# Side-chain replacements in a minibinder against Abitram

The target was the protein Abitram from *Plectus sambesii*.

Target sequence: MVECAISSHRSSLDRNFTRFSPQDATDEDASFLAHPSGVIVVILSSRHPALAKTINQVDFNVNKKKHRGVDRSQQTVIGKGKKGGLQLLPVTRLCLIKCADGSEYPLRAGVKGTLIEVNDRLLTEPTLMQTSRENKGFIALIMPKGNETKDMVNESDSL

Starting binder sequence: NEEEEDDENYLLYVVIRRLLRYLGFDEKNPRVRRFLERLRRQGGSRAARSLMNASVREIKAILRQ

A model of the two together, with the target as the first chain:
Amino acid sequence: MVECAISSHRSSLDRNFTRFSPQDATDEDASFLAHPSGVIVVILSSRHPALAKTINQVDFNVNKKKHRGVDRSQQTVIGKGKKGGLQLLPVTRLCLIKCADGSEYPLRAGVKGTLIEVNDRLLTEPTLMQTSRENKGFIALIMPKGNETKDMVNESDSL
Amino acid sequence: NEEEEDDENYLLYVVIRRLLRYLGFDEKNPRVRRFLERLRRQGGSRAARSLMNASVREIKAILRQ
């Protein structure tokens, strides 16, 4: 059964967010929720192949220093760029999702904008992406930039 | 707190809290904290939903007092 929040009574998610598909997204691995403030929430798509597996790690270390050697003691969470924020393009990788069977899935931002935050809770509780996909298991918050935001939201605006 | 794990408004609360921080509001400000507490307690109520759907301009107006 698809884990859809829709029922005879609308959920808090459906009352407060608008689901949409960004024009510039190159895949369907993520789904996107727009808040009226303009903030976009990135979640794992309900069709994502990792959902049929056990997700055991989410690695947000996408911009790790490349000139460093093989020193694995470095732990940098890219999503912690709170001040000034990491600038994203639709193809920018947000994270690498790792499954117990060895499968690995990159997840891309899908929109142009500023990264507000990644969900740090996934570092210790990666299965939230599966058990609370549309709530506690969200992946990232993005503030979209420029007219790209208005174009994407206008077609899916529920009001 | 254990209610946050079952709270259907968890994501909405996180979004609003981080939006306020992104806009430069200090979570230690008593008015900001009281707003966030009200949002968390009343999530799902009609009044709380109206506040949560407010535009950035409206949020600034609510908190500027």
């Amino acid at each position: 059964m698809v884990e859809c929040a829709i029922s005879s009574h609308r959920s808090s998610l459906d009352r407060n967010f608008t689901r949409f598909s960004p024009q510039d997204a190159t895949d369907e691995d993520a789904s996107f929720l727009a808040h009226p403030s303009g903030v976009i929430v990135v979640i794992l798509s309900s069709r994502h192949p990792a959902l049929a597996k056990t997700i055991n790690q989410v690695d947000f270390n996408v911009n790790k220093k490349k000139h460093r050697g093989v020193d694995r003691s470095q732990q940098t969470v890219i999503g912690k760029g709170k001040k000034g924020g990491l600038q994203l393009l639709p193809v920018t990788r947000l994270c690498l999702i790792k499954c117990a069977d060895g499968s690995e899935y990159p997840l891309r931002a899908g929109v142009k904008g500023t990264l507000i935050e990644v969900n740090d809770r996934l570092l210790t509780e990666p299965t939230l992406m599966q058990t609370s996909r549309e709530n506690k298991g969200f992946i990232a918050l993005i503030m979209p930039k420029g007219n790209e935001t208005k174009d994407m939201v206008n077609e899916s605006d529920s009001l | 707190n254990e209610e946050e794990e079952d709270d259907e408004n968890y994501l909405l609360y996180v979004v609003i809290r981080r939006l306020l921080r992104y806009l430069g509001f200090d979570e230690k400000n008593p008015r900001v904290r009281r707003f966030l507490e009200r949002l968390r307690r009343q999530g799902g109520s009609r009044a709380a939903r109206s506040l949560m759907n407010a535009s950035v301009r409206e949020i600034k107006a609510i908190l500027r007092q």

All structures and outcomes described here were predicted, and none was measured.

## Trial 1: Y22F/I59V

The binder was altered by Y22F/I59V. Its Y22 had rested against target I116 and M143, while I59 had no stable target contact. Its predicted grip stayed about the same, and the starting design was retained. F22 made no lasting contact, but binder R18 reached target I116, possibly compensating.

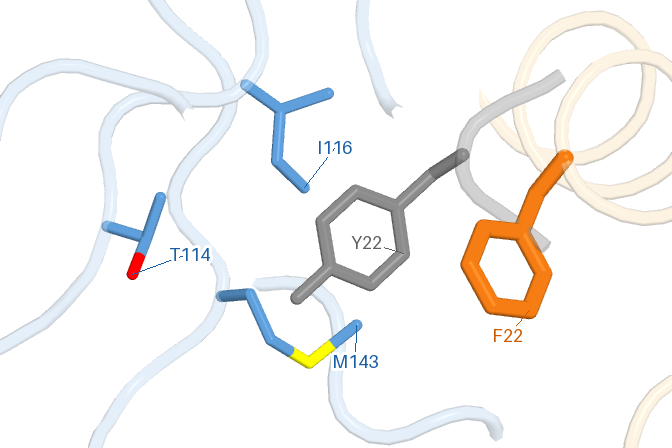
Y22F near target T114, I116 and M143, with the old side chain gray, the new one orange and target residues blue. Only one of the repeated predictions is pictured each time, with dashes for its possible hydrogen bonds; the text follows the consensus of the predictions, so the two can differ.

## Trial 2: L11Y

L11Y replaced a first-helix leucine that lay against target F17, V41, N135 and F138, with a backbone hydrogen bond to N135. Benchmarked against the best design so far, the variant ranked far lower for predicted binding and was dropped. It could not be placed reliably on the target. Tyrosine was probably too large or polar for this mostly hydrophobic site.

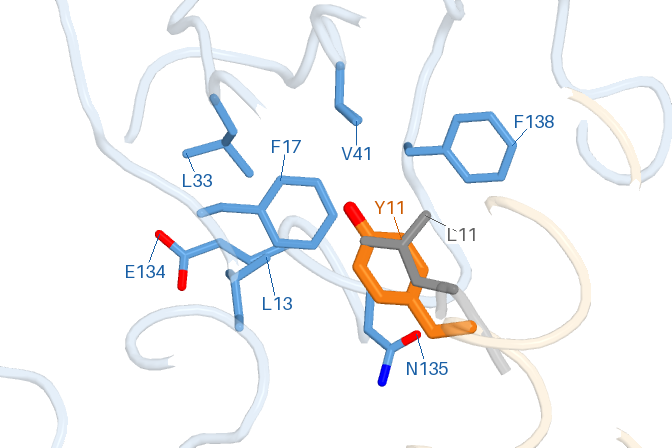
L11Y amid target F17, V41, N135 and F138.

## Trial 3: G43S/M52R

G43S/M52R changed a loop glycine without target contacts and a third-helix methionine whose backbone hydrogen-bonded to target H35. Introducing the pair gave tighter predicted binding, and both were carried forward. R52 kept the backbone bond and S43 gained no partner, so the contacts did not explain the gain.

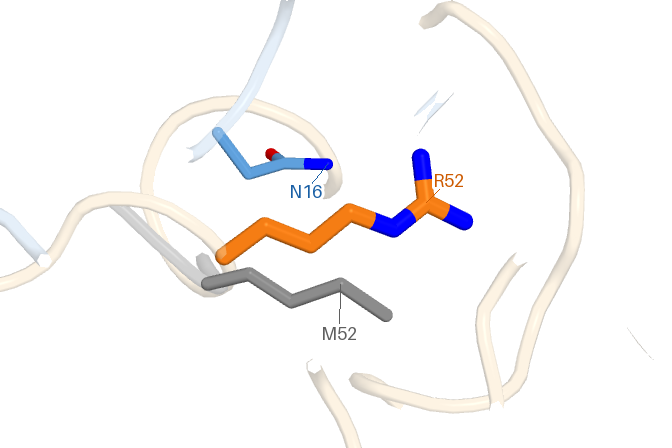
M52R beside target N16.

## Trial 4: D7W/L12Y

Before D7W/L12Y, binder loop residue D7 made a backbone hydrogen bond to target N135, and L12 touched target N16 and F17. Once both replacements were present, predicted affinity was lower, and neither was kept. W7 preserved the bond and leaned on N135, but Y12 lost N16, and binder N9 lost its hydrogen bond to target S12. The added bulk may have disturbed these polar contacts.

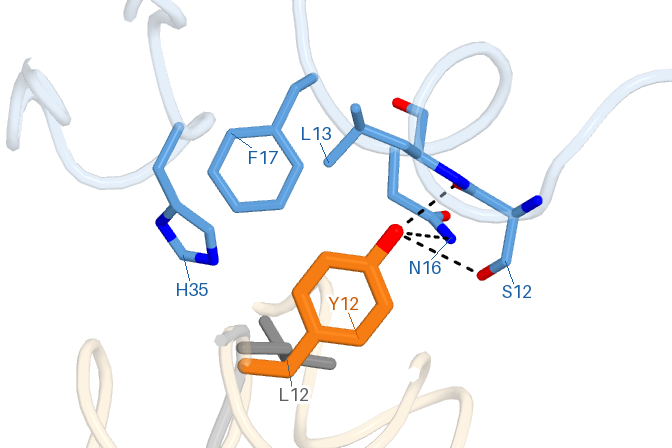
L12Y near target S12, N16 and F17.

## Trial 5: Y22F

Y22F removed the hydroxyl from a first-helix ring that now contacted target T114, I116 and M143. In predicted binding, the variant was essentially unchanged, and it was not adopted. F22 retained those partners, suggesting that the hydroxyl contributed little.

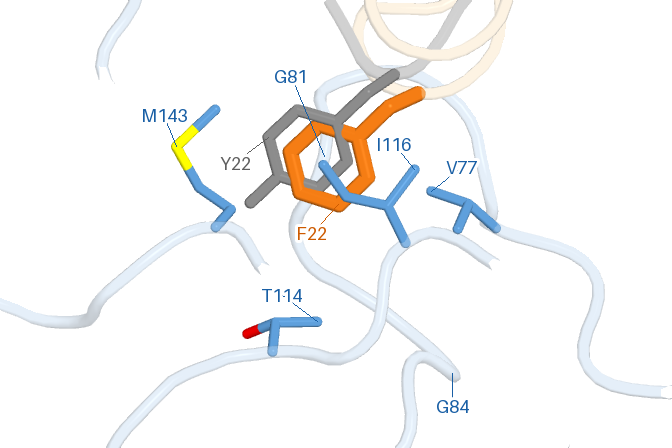
Y22F with target T114, I116 and M143.

## Trial 6: E8R/R18W

The binder's first helix was altered by E8R/R18W. E8 had touched target S12 and formed a salt bridge with target R15; R18 had touched target L141 and paired with target E117. The predicted grip loosened, and the variant was discarded. The binder shifted, with R8 grazing target N135 and W18 meeting target V39 and I116. Losing both original salt bridges probably hurt, although binder R17 took over the pairing with E117.

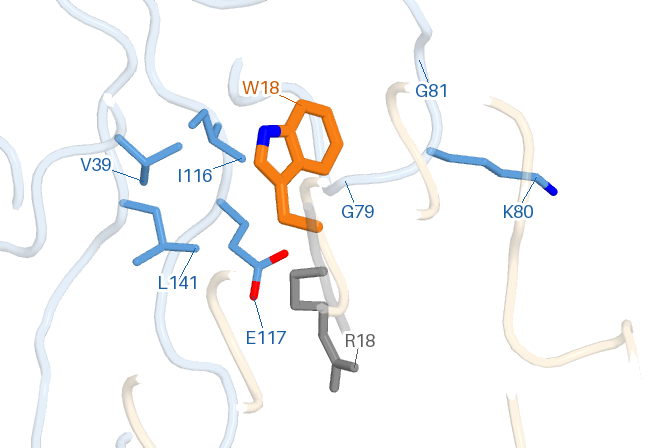
R18W near target V39, I116, E117 and L141.

## Trial 7: D26S/V56A

D26S/V56A replaced a loop aspartate with no stable target contact and a fourth-helix valine lying against target S37. Compared with the best design so far, this variant ranked higher for predicted binding and took its place. A56 only brushed S37, and S26 had no partner. Less bulk beside S37 or the loss of a negative charge might have helped, but the effects were not separated.

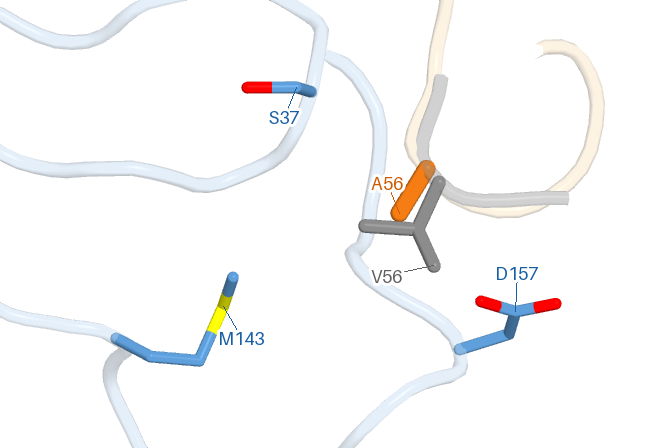
V56A near target S37, M143 and D157.

## Trial 8: A54G

A54G removed the methyl group from a loop residue that lightly touched target H35, P36 and S37. Introducing it gave looser predicted binding, so alanine stayed. G54 formed a hydrogen bond between its backbone and that of S37, but glycine's flexibility may have made the bound loop conformation more costly.

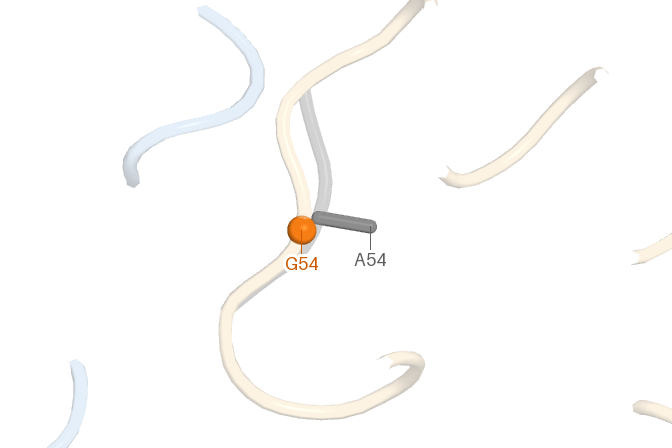
A54G, with no target residue close enough to draw.

## Trial 9: N9R/L11Y

N9R/L11Y changed the asparagine hydrogen-bonded to target S12 and the leucine seated among target F17, V41, N135 and F138. With both in the sequence, predicted affinity was far lower, and the pair was rejected. No reliable bound arrangement emerged. L11Y alone had behaved likewise and probably sufficed here, leaving the effect of N9R unknown.

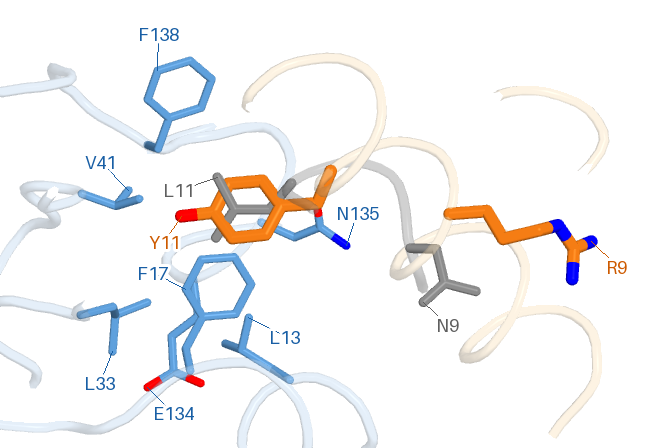
N9R/L11Y with target F17, V41, N135 and F138.

## Trial 10: R21L/Y22V

R21L/Y22V affected the first helix, where R21 grazed target E117 and Y22 rested on target I116 and M143. Predicted binding was impaired, and the pair was set aside. L21 had no stable contact, and V22 reached I116 but not M143. Since phenylalanine had been tolerated, valine may have been too short, although R21L could also have contributed.

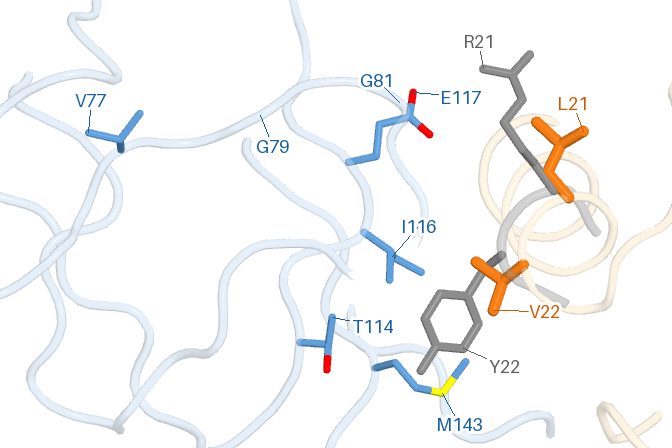
R21L/Y22V near target I116, E117 and M143.

## Trial 11: L12T

The binder was altered by L12T, at a first-helix leucine touching target N16 and F17. Its predicted grip tightened, and the replacement was carried forward. T12 kept both contacts and added a hydrogen bond to N16, while binder I16 settled against target H35. A small hydroxyl-bearing side chain apparently suited this polar rim of the hydrophobic patch.

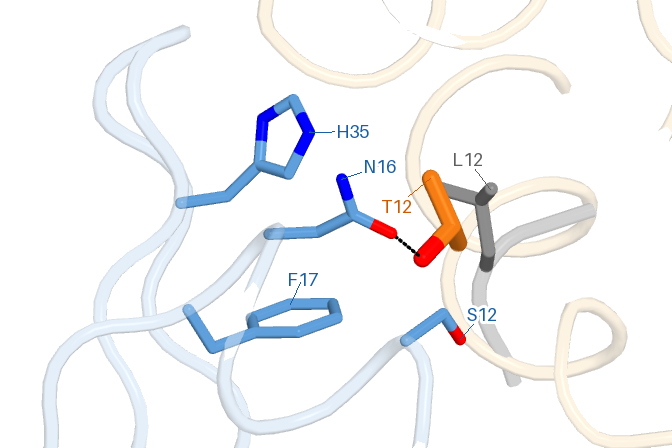
L12T near target N16, F17 and H35.

## Trial 12: I62K

I62K placed a charge at a fourth-helix position without stable target contacts. It ranked about level with the best design so far for predicted binding and was not kept. K62 found no partner. Binder E5 gained a salt bridge to target R121 while binder E8 lost its bridge to target R15, changes that may have offset each other.

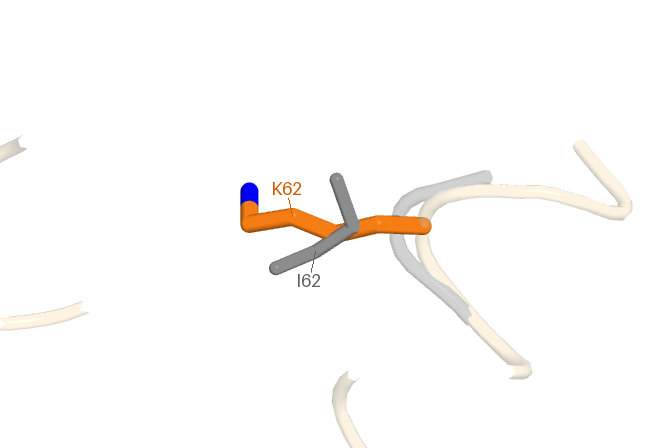
I62K, with no target residue near enough to show.

## Trial 13: Y22F/Q42D

Y22F/Q42D changed the tyrosine then touching target K82, I116 and M143, and a loop glutamine with no target partner. Introducing both left predicted binding roughly steady, and neither was adopted. F22 lay against target T114, I116 and M143, while D42 made no lasting contact. Again the ring seemed sufficient.

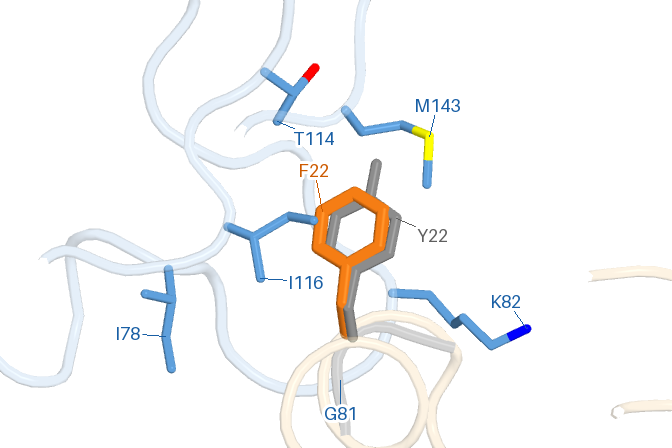
Y22F near target K82, T114, I116 and M143.

## Trial 14: I59V/R64A

I59V/R64A shortened two fourth-helix residues, neither in sustained contact with the target. Once they were replaced, predicted affinity was lower, and the variant was dropped. The new residues also lacked partners, but binder Y10 lost a hydrogen bond to target R121, and binder T12 no longer nestled against target N16. An indirect effect through the binder's fold was possible.

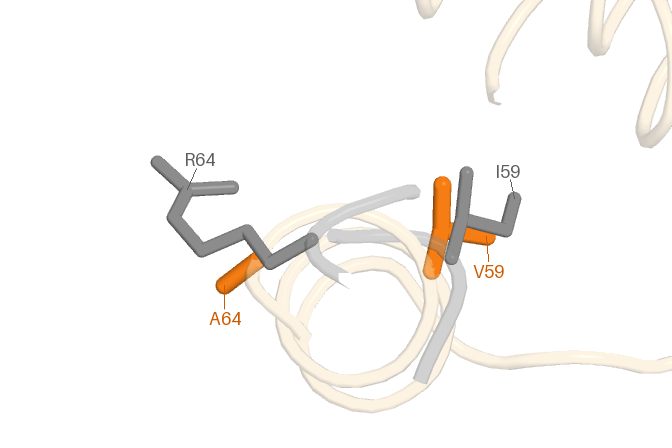
I59V/R64A, with no target residue within drawing range.

## Trial 15: L19A/I59V

L19A/I59V trimmed a first-helix leucine resting on target V39, along with the noncontacting I59. Predicted binding was severely impaired, and the pair was discarded. A19 only skimmed target S37 and V39, and the binder shifted, losing hydrogen bonds from its Y10, R52 and N53. Reduced hydrophobic packing at position 19 was a plausible cause, though not separable from I59V.

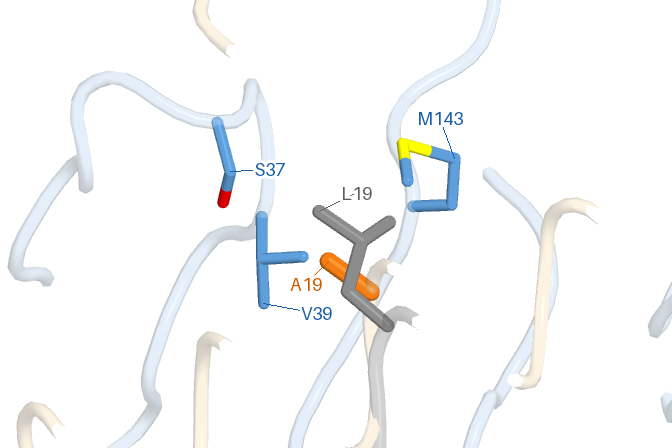
L19A near target S37, V39 and M143.

## Trial 16: Q42D/I59V

The binder was altered by Q42D/I59V, at loop and helix positions that had no stable target contacts. Its predicted grip loosened greatly, and neither replacement was kept. Neither new residue engaged the target, and binder T12 lost its packing against target N16. This did not explain so large a decline, particularly as each replacement had been tolerated alongside Y22F.

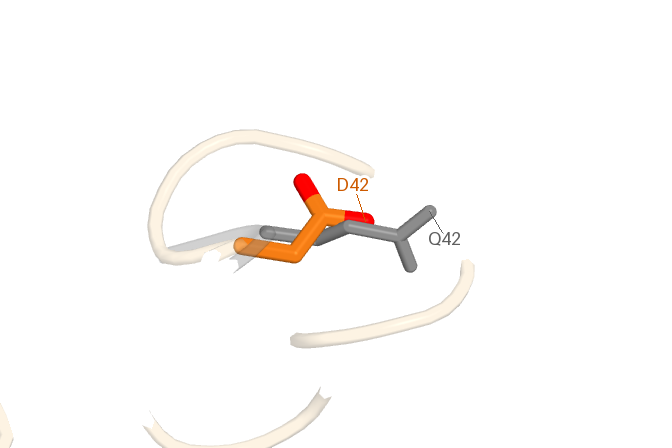
Q42D, with no target residue close enough to appear.

## The design carrying L12T/D26S/G43S/M52R/V56A

The best design overall came from trial 11. It ranked far above the start for predicted binding, and its interface was modelled with confidence.

Final binder sequence: NEEEEDDENYLTYVVIRRLLRYLGFSEKNPRVRRFLERLRRQSGSRAARSLRNASAREIKAILRQ

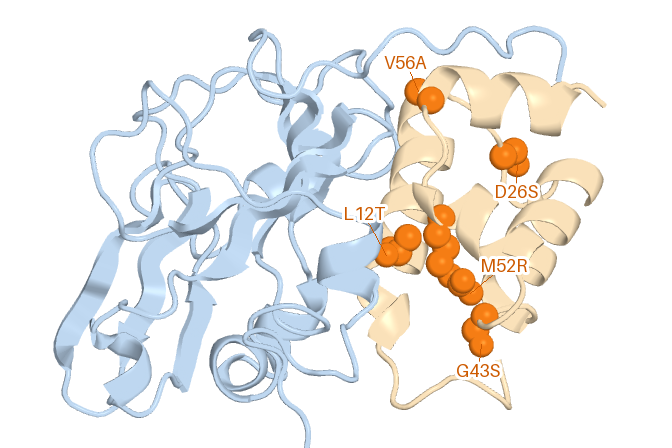
The final complex, with the target pale blue, the binder pale orange and side chains differing from the start as orange spheres.

## What the predictions favored

The binder's first helix carried most of the interface. Its aliphatic L11, V14, V15 and L19 covered a hydrophobic surface including target F17, V39, V41 and F138. The predictions favored leucine at position 11, threonine at 12 to hydrogen-bond with target N16, and apparently an aromatic ring at 22, either tyrosine or phenylalanine, against target I116 and M143.

Around this core, acidic binder residues D7 and E8 paired with target K136 and R15, and basic binder R18 with target E117. Binder N9, Y10 and N53 hydrogen-bonded to target S12, R121 and N16, respectively, and the backbone of binder R52 to target H35. G43S/M52R and D26S/V56A were favorable as pairs.

The predictions argued most clearly against tyrosine at binder position 11, and also against glycine at 54. On the evidence of paired replacements only, they disfavored bulky aromatics at 7 and 12, disrupting the salt bridges at 8 and 18, and shortening 19 or 22. Even positions without target contacts warranted caution, since I59V accompanied weaker predicted binding in every pairing except that with Y22F.